# Mutating a minibinder against a DUF3489 protein

The target is a DUF3489 domain-containing protein from Rhodobacterales, possibly just one domain of it.

Target sequence: MSKPKQTKTETVRAMLAQPQGASLEAICKATGWQPHSARAVLSGFRKAGYQIERSAPERGKTSGSIYRITAEPEAAE

Starting binder: QFYLGRPFDKLVNELEFIINNGAYSLIDKDLIKRAKEAIDVYRDVLILEADEVSAEEMEAIFRKVRRYYDILLKKYLAQ

Predicted structure:
């Protein structure tokens, strides 16, 4: 039996790994988190070695930039 | 420039010092975790997103740090 369900943190990582990335608002909607929790998870990814780029928001109605993972940590496999 | 608007770095550094140098029981574990998260958010926003985050949101982020500092300073001084 496989478990298709993933943690909220893994859900966010998958969202940020997409070519389109994710806004803070999208992260909060997907997780049910408040903005400070989403920012804390972004900070945690950066500390783990992910490179996260910030790009301009599309058409101005989001609460900020679009975030996207551009490099993963150099971990032993 | 992000460093021109950093009047609160001293407080954040003091909170981090208190976290790292205090003796805390298991009951404080979640409090310490939350305080560390608040510091991390403050630093990331200040360094990477200061030109994008509103003054109101930045104030709210700092207010969380200030709240944890007030709580933990009291616990630290009681040791």

Every structure and change in binding described here is a computed prediction, not a measurement.

## Trial 1: D44S/D51H

The starting binder is the first incumbent, or best design so far. What happens when its Asp44 becomes serine and Asp51 becomes histidine?

Result: The pair is predicted to be very damaging. Asp44, on helix 2, hydrogen-bonds to target Ser43 and forms a salt bridge with target Arg46, while Asp51, in the following loop, pairs with target Arg54. The variant cannot be placed reliably, plausibly because both arginines lose an acidic partner.

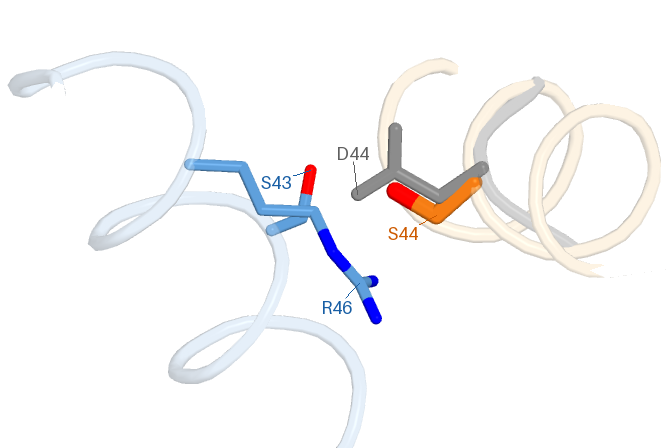
D44S overlaid on the incumbent's pose, with the old side chain gray, the new one orange, and target Ser43 and Arg46 blue. Each close-up shows one of several predicted models, with close polar atoms joined by dashes; only those that persist from model to model count as bonds in the text.

## Trial 2: E49G/V53F

How does the binder's loop respond to glycine at 49 and phenylalanine at 53?

Result: The change is computed to be unfavorable. Binder Glu49 pairs with target Arg46, lies against Arg54 and Tyr67, and hydrogen-bonds to that tyrosine; Val53 only grazes target Arg39. Glycine cannot supply those side-chain contacts and phenylalanine adds bulk, so either could explain the variant's uncertain placement.

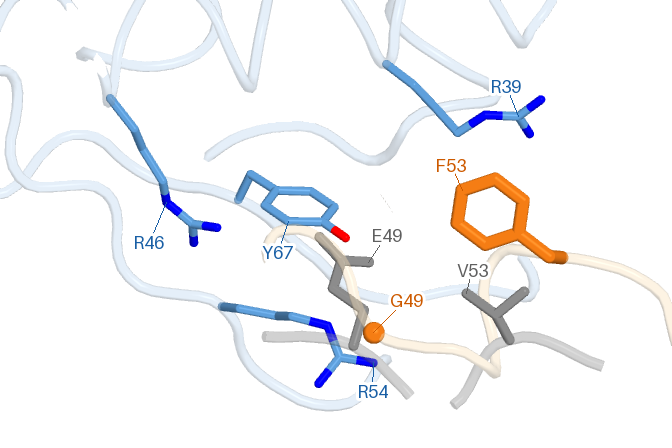
E49G/V53F with target Arg39, Arg46, Arg54 and Tyr67.

## Trial 3: V45I/V53P

What if binder Val45, on helix 2, becomes isoleucine and Val53 becomes proline?

Result: This is computed to be strongly unfavorable. Val45 rests against target Arg39, with Val53 close by, and the variant has no dependable binding mode. Proline may distort the loop, but the two mutations are not separated here.

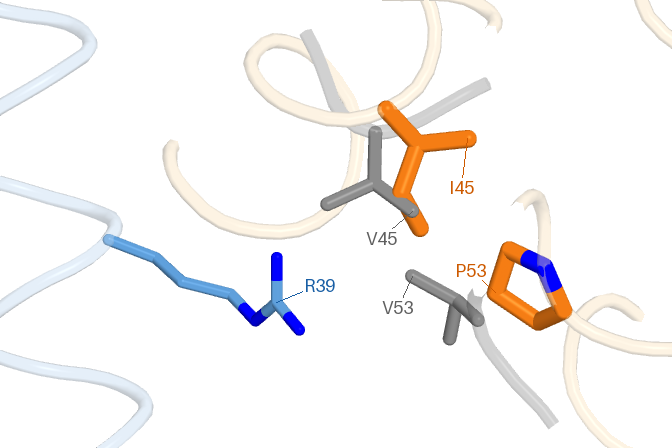
V45I/V53P beside target Arg39.

## Trial 4: D51E/E52L

What follows from glutamate at 51 and leucine at 52 in the binder's loop?

Result: Predicted binding suffers severe damage. Binder Asp51 and Glu52 both form salt bridges with target Arg54, and Glu52 hydrogen-bonds to the backbone and side chain of target Ser65. No convincing complex emerges, perhaps because leucine cannot replace these polar contacts or because the longer acid at 51 fits poorly.

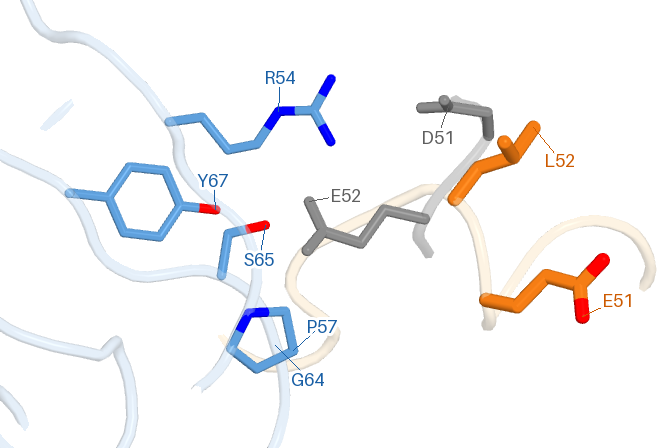
D51E/E52L overlaid on the incumbent's pose near target Arg54, Ser65 and Tyr67.

## Trial 5: A38M/V45I/L48N

How does the binder fare with methionine at 38, isoleucine at 45 and asparagine at 48, all on helix 2?

Result: The trio is predicted to be highly advantageous and becomes the incumbent. Met38 reaches target His36, which alanine does not. Ile45 keeps the contact with target Arg39, and Asn48, like leucine, lies against target Arg46 and makes a backbone hydrogen bond to Arg54.

Elsewhere, binder Asp44 loses its bond to target Ser43, and Glu49 its packing against target Arg54. A polar amide may suit these charged surroundings better than leucine, but the contacts do not explain so large a gain.

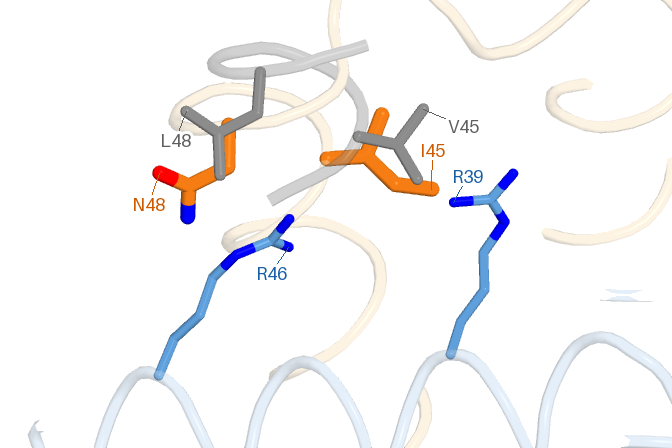
L48N and V45I with target Arg39 and Arg46.

## Trial 6: P7D/F8Y/N48E

What comes of aspartate at 7 and tyrosine at 8 on binder helix 1, together with glutamate at 48?

Result: The combination is computed to be unfavorable. Positions 7 and 8 make no lasting target contact before or after, and Glu48 retains asparagine's contacts with target Arg46 and Arg54. The contacts leave the loss unexplained, but adding an acid near arginines evidently guarantees no gain.

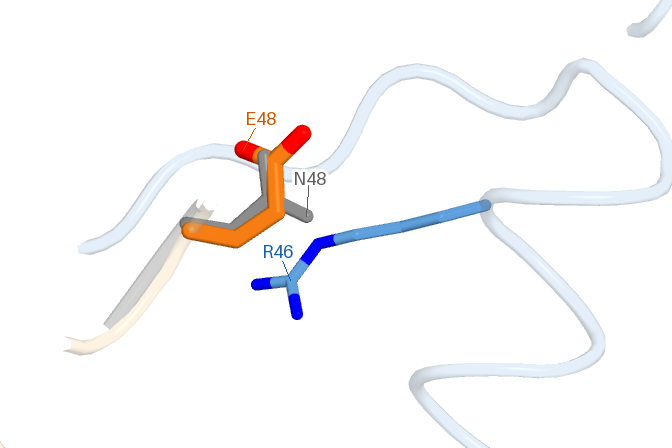
N48E beside target Arg46.

## Trial 7: I47K/K64R

Does it matter if binder Ile47 becomes lysine and Lys64, on helix 3, becomes arginine?

Result: The pair is predicted to be tolerated, with little change, so the incumbent stays. Neither residue at 47 engages the target. Arg64 keeps lysine's packing against target His36 and adds a hydrogen bond, without any evident net benefit.

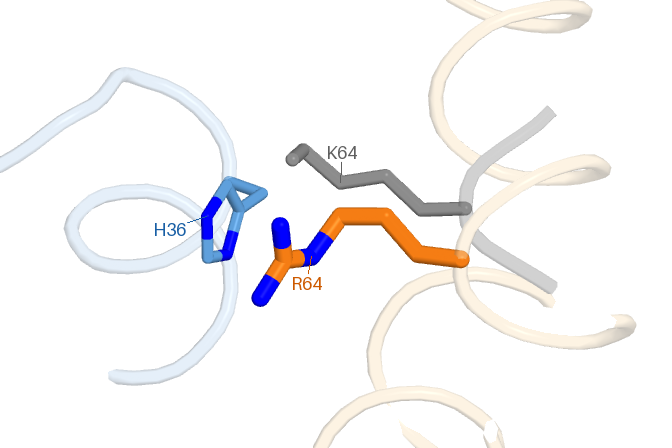
K64R beside target His36.

## Trial 8: G5N/F8Y

What is the effect of asparagine at 5 and tyrosine at 8, near the binder's N-terminus?

Result: The computed effect is about neutral, and the variant is not kept. Neither position holds a contact with the target in either design, although binder Asp44 gains packing against target Arg46.

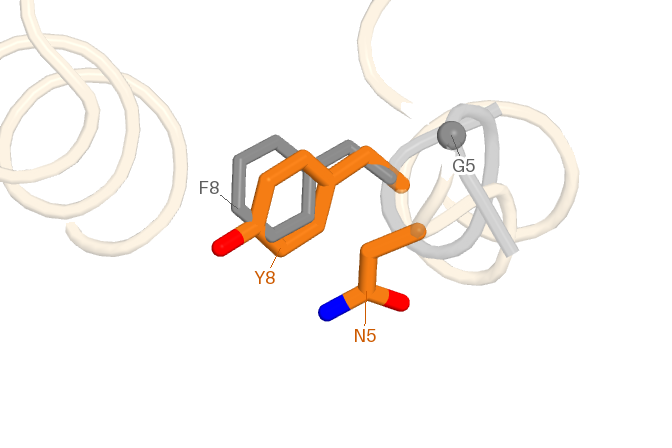
G5N/F8Y, with no target residue near enough to draw.

## Trial 9: M38A

What happens when binder Met38 returns to alanine?

Result: The reversal is computed to be favorable and is carried forward. Binder positions 38 and 64 lose contact with target His36, as does Val41 with target Arg39. In exchange, Asp44 regains its hydrogen bond to target Ser43, and target Arg39 gains a backbone hydrogen bond from Glu52 and packing from Val53.

The smaller residue may let the binder settle differently. This also implies that the gain in trial 5 comes from V45I, L48N or both.

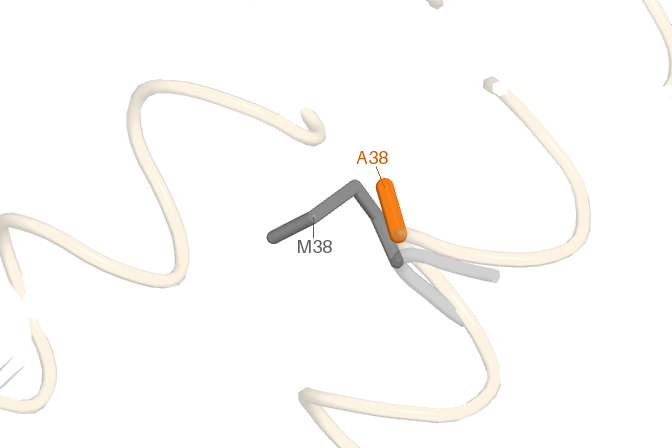
M38A, with the old binder overlaid on the new pose and no target residue near enough to draw.

## Trial 10: I45G/E52W

How do glycine at binder position 45 and tryptophan at 52 fare?

Result: Together they are predicted to be severely damaging. Glycine removes the side chain that meets target Arg39 and may weaken helix 2. Tryptophan puts a bulky ring where glutamate hydrogen-bonds to target Ser65. Either could account for the lack of a reliable pose.

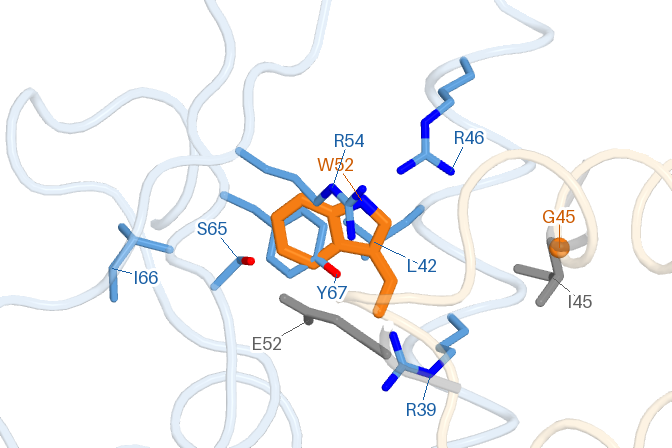
I45G/E52W overlaid on the incumbent's pose near target Arg39, Arg46, Arg54 and Ser65.

## Trial 11: D40L/I45N

What if binder helix 2 takes leucine at 40 and asparagine at 45?

Result: The computed outcome is very unfavorable. Leucine cannot keep Asp40's salt bridge with target Lys47, and asparagine is probably a poorer partner than isoleucine for the hydrocarbon stretch of target Arg39. The variant's position on the target is uncertain.

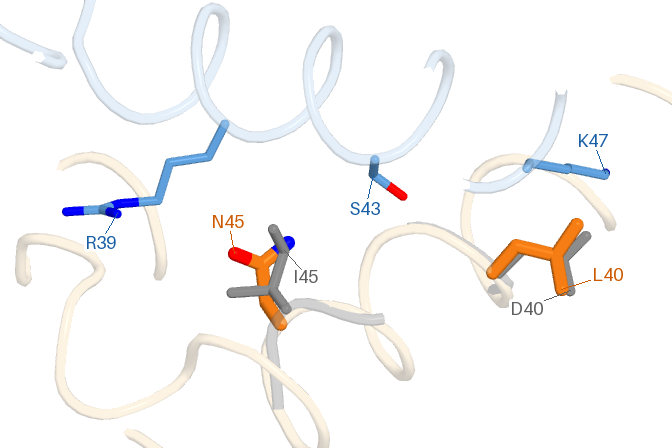
D40L/I45N overlaid on the incumbent's pose near target Arg39, Ser43 and Lys47.

## Trial 12: D40N/D51P/E57H

What happens when binder Asp40, Asp51 and Glu57 become asparagine, proline and histidine?

Result: The set is predicted to be highly damaging. These acids pair with target Lys47, Arg54 and Arg39 respectively, and Glu57, on helix 3, also touches target Pro35 and His36. Removing three negative charges opposite a basic surface may be why no credible complex is found.

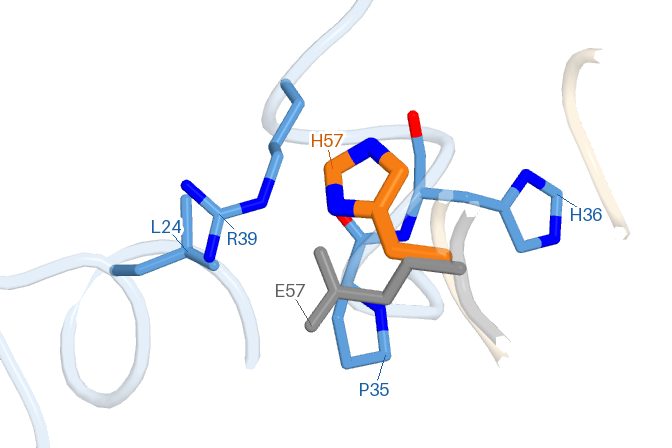
E57H overlaid on the incumbent's pose near target Leu24, Pro35, His36 and Arg39.

## Trial 13: F8Y/D40W

How does the binder respond to tyrosine at 8 and tryptophan at 40?

Result: This pair is predicted to be advantageous, giving a new incumbent. Trp40 trades the salt bridge with target Lys47 for packing against Lys47 and Ser43, plus a hydrogen bond to the Ser43 backbone. A broad ring can cover lysine's hydrocarbon chain, which may explain the gain. Tyr8 makes no steady contact, though neither mutation is tested alone.

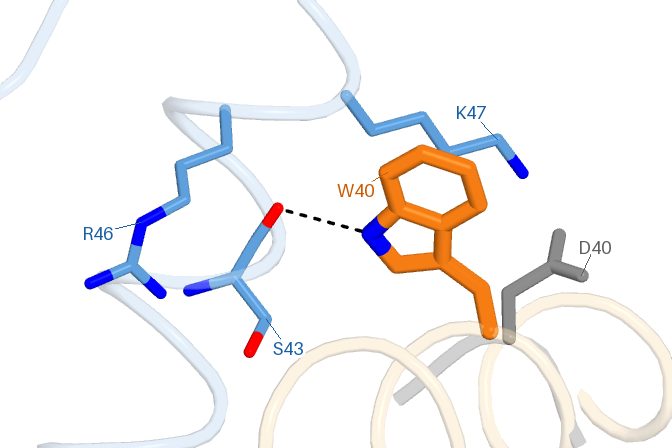
D40W with target Ser43, Arg46 and Lys47.

## Trial 14: G5N/D70K

What do asparagine at binder position 5 and a charge reversal at 70, on helix 3, bring?

Result: They are predicted to be tolerated, with no clear gain, and the incumbent stands. Neither site engages the target before or after, which fits the lack of change.

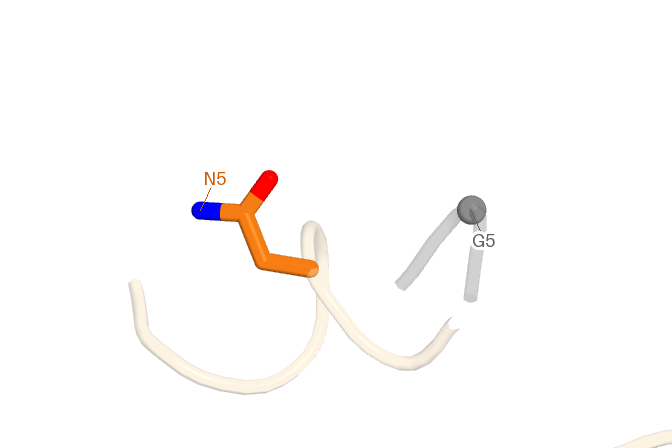
G5N, with the old binder overlaid on the new pose and no target residue near enough to draw.

## Trial 15: E37F/I45V

What if binder Glu37, on helix 2, becomes phenylalanine while Ile45 returns to valine?

Result: The change is computed to be favorable, and both mutations are kept. Glu37 only brushes target Lys47, whereas Phe37 lies against both Gly44 and Lys47; glycine's lack of a side chain may leave room for the ring. Val45 meets target Arg39 as isoleucine does. Each mutation's share is unknown.

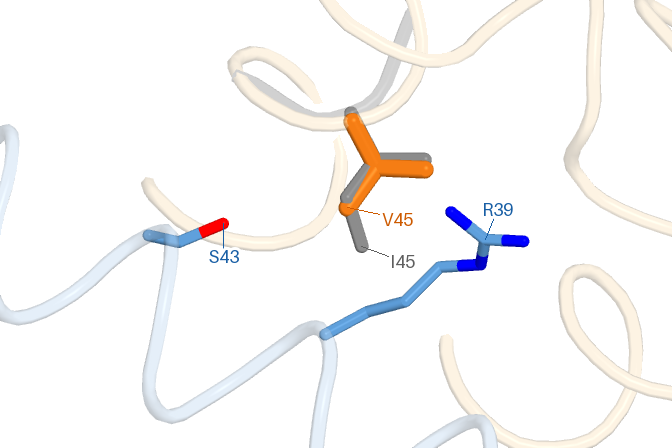
I45V with target Arg39 and Ser43.

## Trial 16: W40Q/D44T/E49S

How does the binder do with glutamine at 40, threonine at 44 and serine at 49?

Result: Heavy damage is predicted. In the incumbent, Trp40 covers target Ser43, Arg46 and Lys47, Asp44 pairs with Arg46, and Glu49 bridges Arg39 and Arg46 while bonding to Tyr67. The variant has no trustworthy pose, plausibly because three partners of target Arg46 change at once.

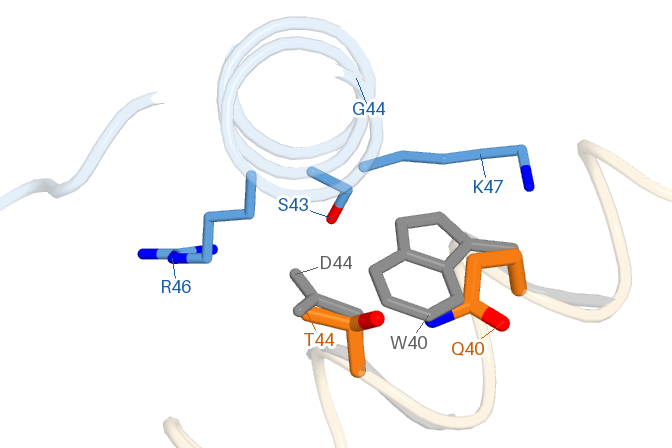
W40Q and D44T overlaid on the incumbent's pose near target Ser43, Gly44, Arg46 and Lys47.

## Trial 17: E52F/I61M

What follows when binder Glu52 becomes phenylalanine and Ile61, on helix 3, becomes methionine?

Result: The pair is computed to be unfavorable. Phe52 keeps the backbone hydrogen bond to target Arg39, but loses the bonds to Ser65 and merely leans on Arg54 instead of forming a salt bridge. Met61 scarcely reaches target His36, where isoleucine packs.

Binder Trp40, Val45 and Asp51 also lose contacts with target Arg46, Arg39 and Arg54 respectively, suggesting a wider loosening.

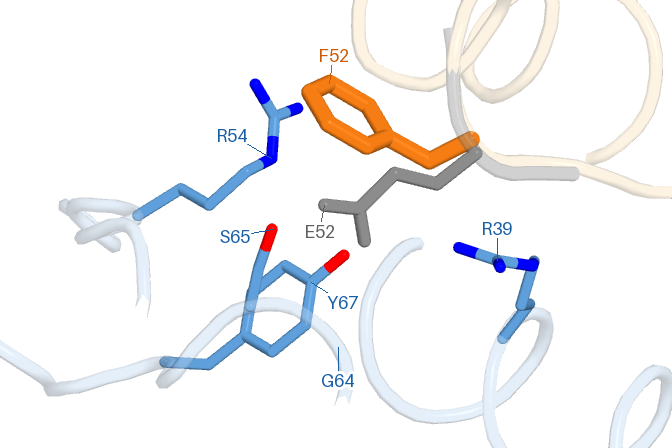
E52F with target Arg39, Arg54, Ser65 and Tyr67.

## Trial 18: D44R/E52R

What is the effect of arginine at binder positions 44 and 52?

Result: It is computed to be strongly unfavorable. The original acids pair with target Arg46 and Arg54, so the mutations would set like charges face to face. Repulsion is a likely reason that the variant cannot be positioned with confidence.

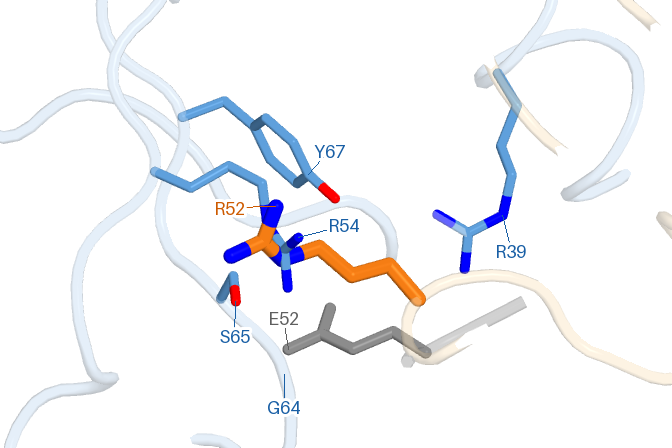
E52R overlaid on the incumbent's pose near target Arg39, Arg54 and Ser65.

## Trial 19: G5N/F37Y/N48D

How does the binder fare with asparagine at 5, tyrosine at 37 and aspartate at 48?

Result: The trio is predicted to be very damaging, leaving no dependable pose. G5N appears in two tolerated variants, so suspicion falls on the others. Tyrosine's hydroxyl might crowd the spot by target Gly44 and Lys47, or aspartate might disturb asparagine's fit with target Arg46 and Arg54. The cause remains unresolved.

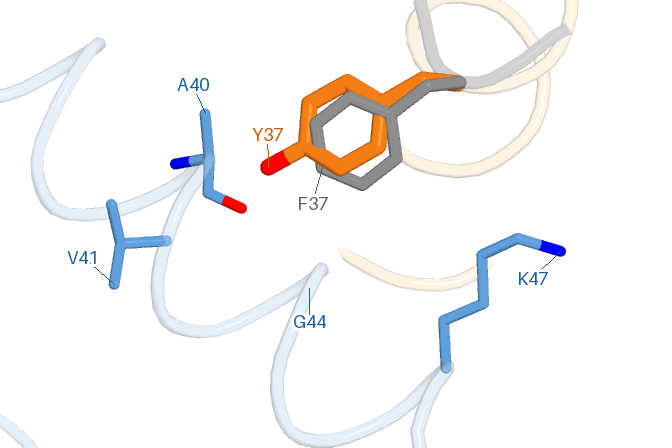
F37Y overlaid on the incumbent's pose near target Ala40, Val41, Gly44 and Lys47.

## What this target wants from a binder

The best design overall comes from trial 15. It differs from the start by F8Y/E37F/D40W/L48N, a combination computed to be far more favorable.

Final binder: QFYLGRPYDKLVNELEFIINNGAYSLIDKDLIKRAKFAIWVYRDVLINEADEVSAEEMEAIFRKVRRYYDILLKKYLAQ

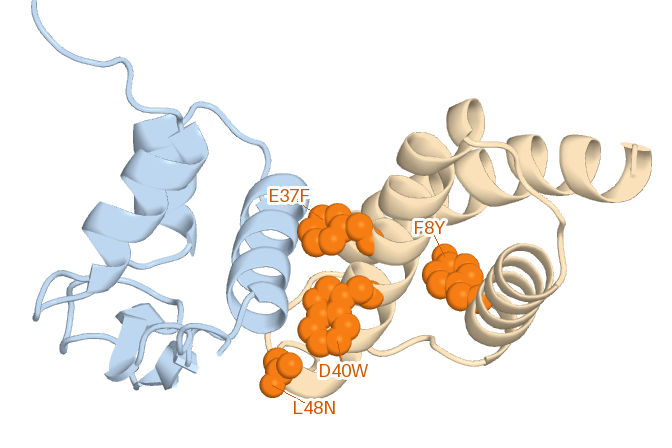
The final complex, with the target pale blue, the binder pale orange and side chains that differ from the start as orange spheres.

The predictions favor acids facing the target's arginines: binder Asp44 and Glu49 at Arg46, Asp51 and Glu52 at Arg54, and Glu49 and Glu57 at Arg39. Hydrogen bonds to target Ser43, Ser65 and Tyr67 complete this network.

Around target Gly44 and Lys47, they favor designs with aromatic rings, Phe37 and Trp40, in place of acids. The preferred binders also have valine or isoleucine at 45 against target Arg39, neutral asparagine at 48, and alanine rather than methionine at 38. Further packing comes from binder Val41 on target Ala40 and Ser43, Val53 on target Arg39, and Ala60 and Ile61 on target His36.

The predictions argue against removing or reversing the arginine-facing charges, placing glycine or proline in the contact loop, using glycine or asparagine at 45, or putting an acid at 48. Each of these warnings rests on mutations made in combination, so it is less certain for any single position.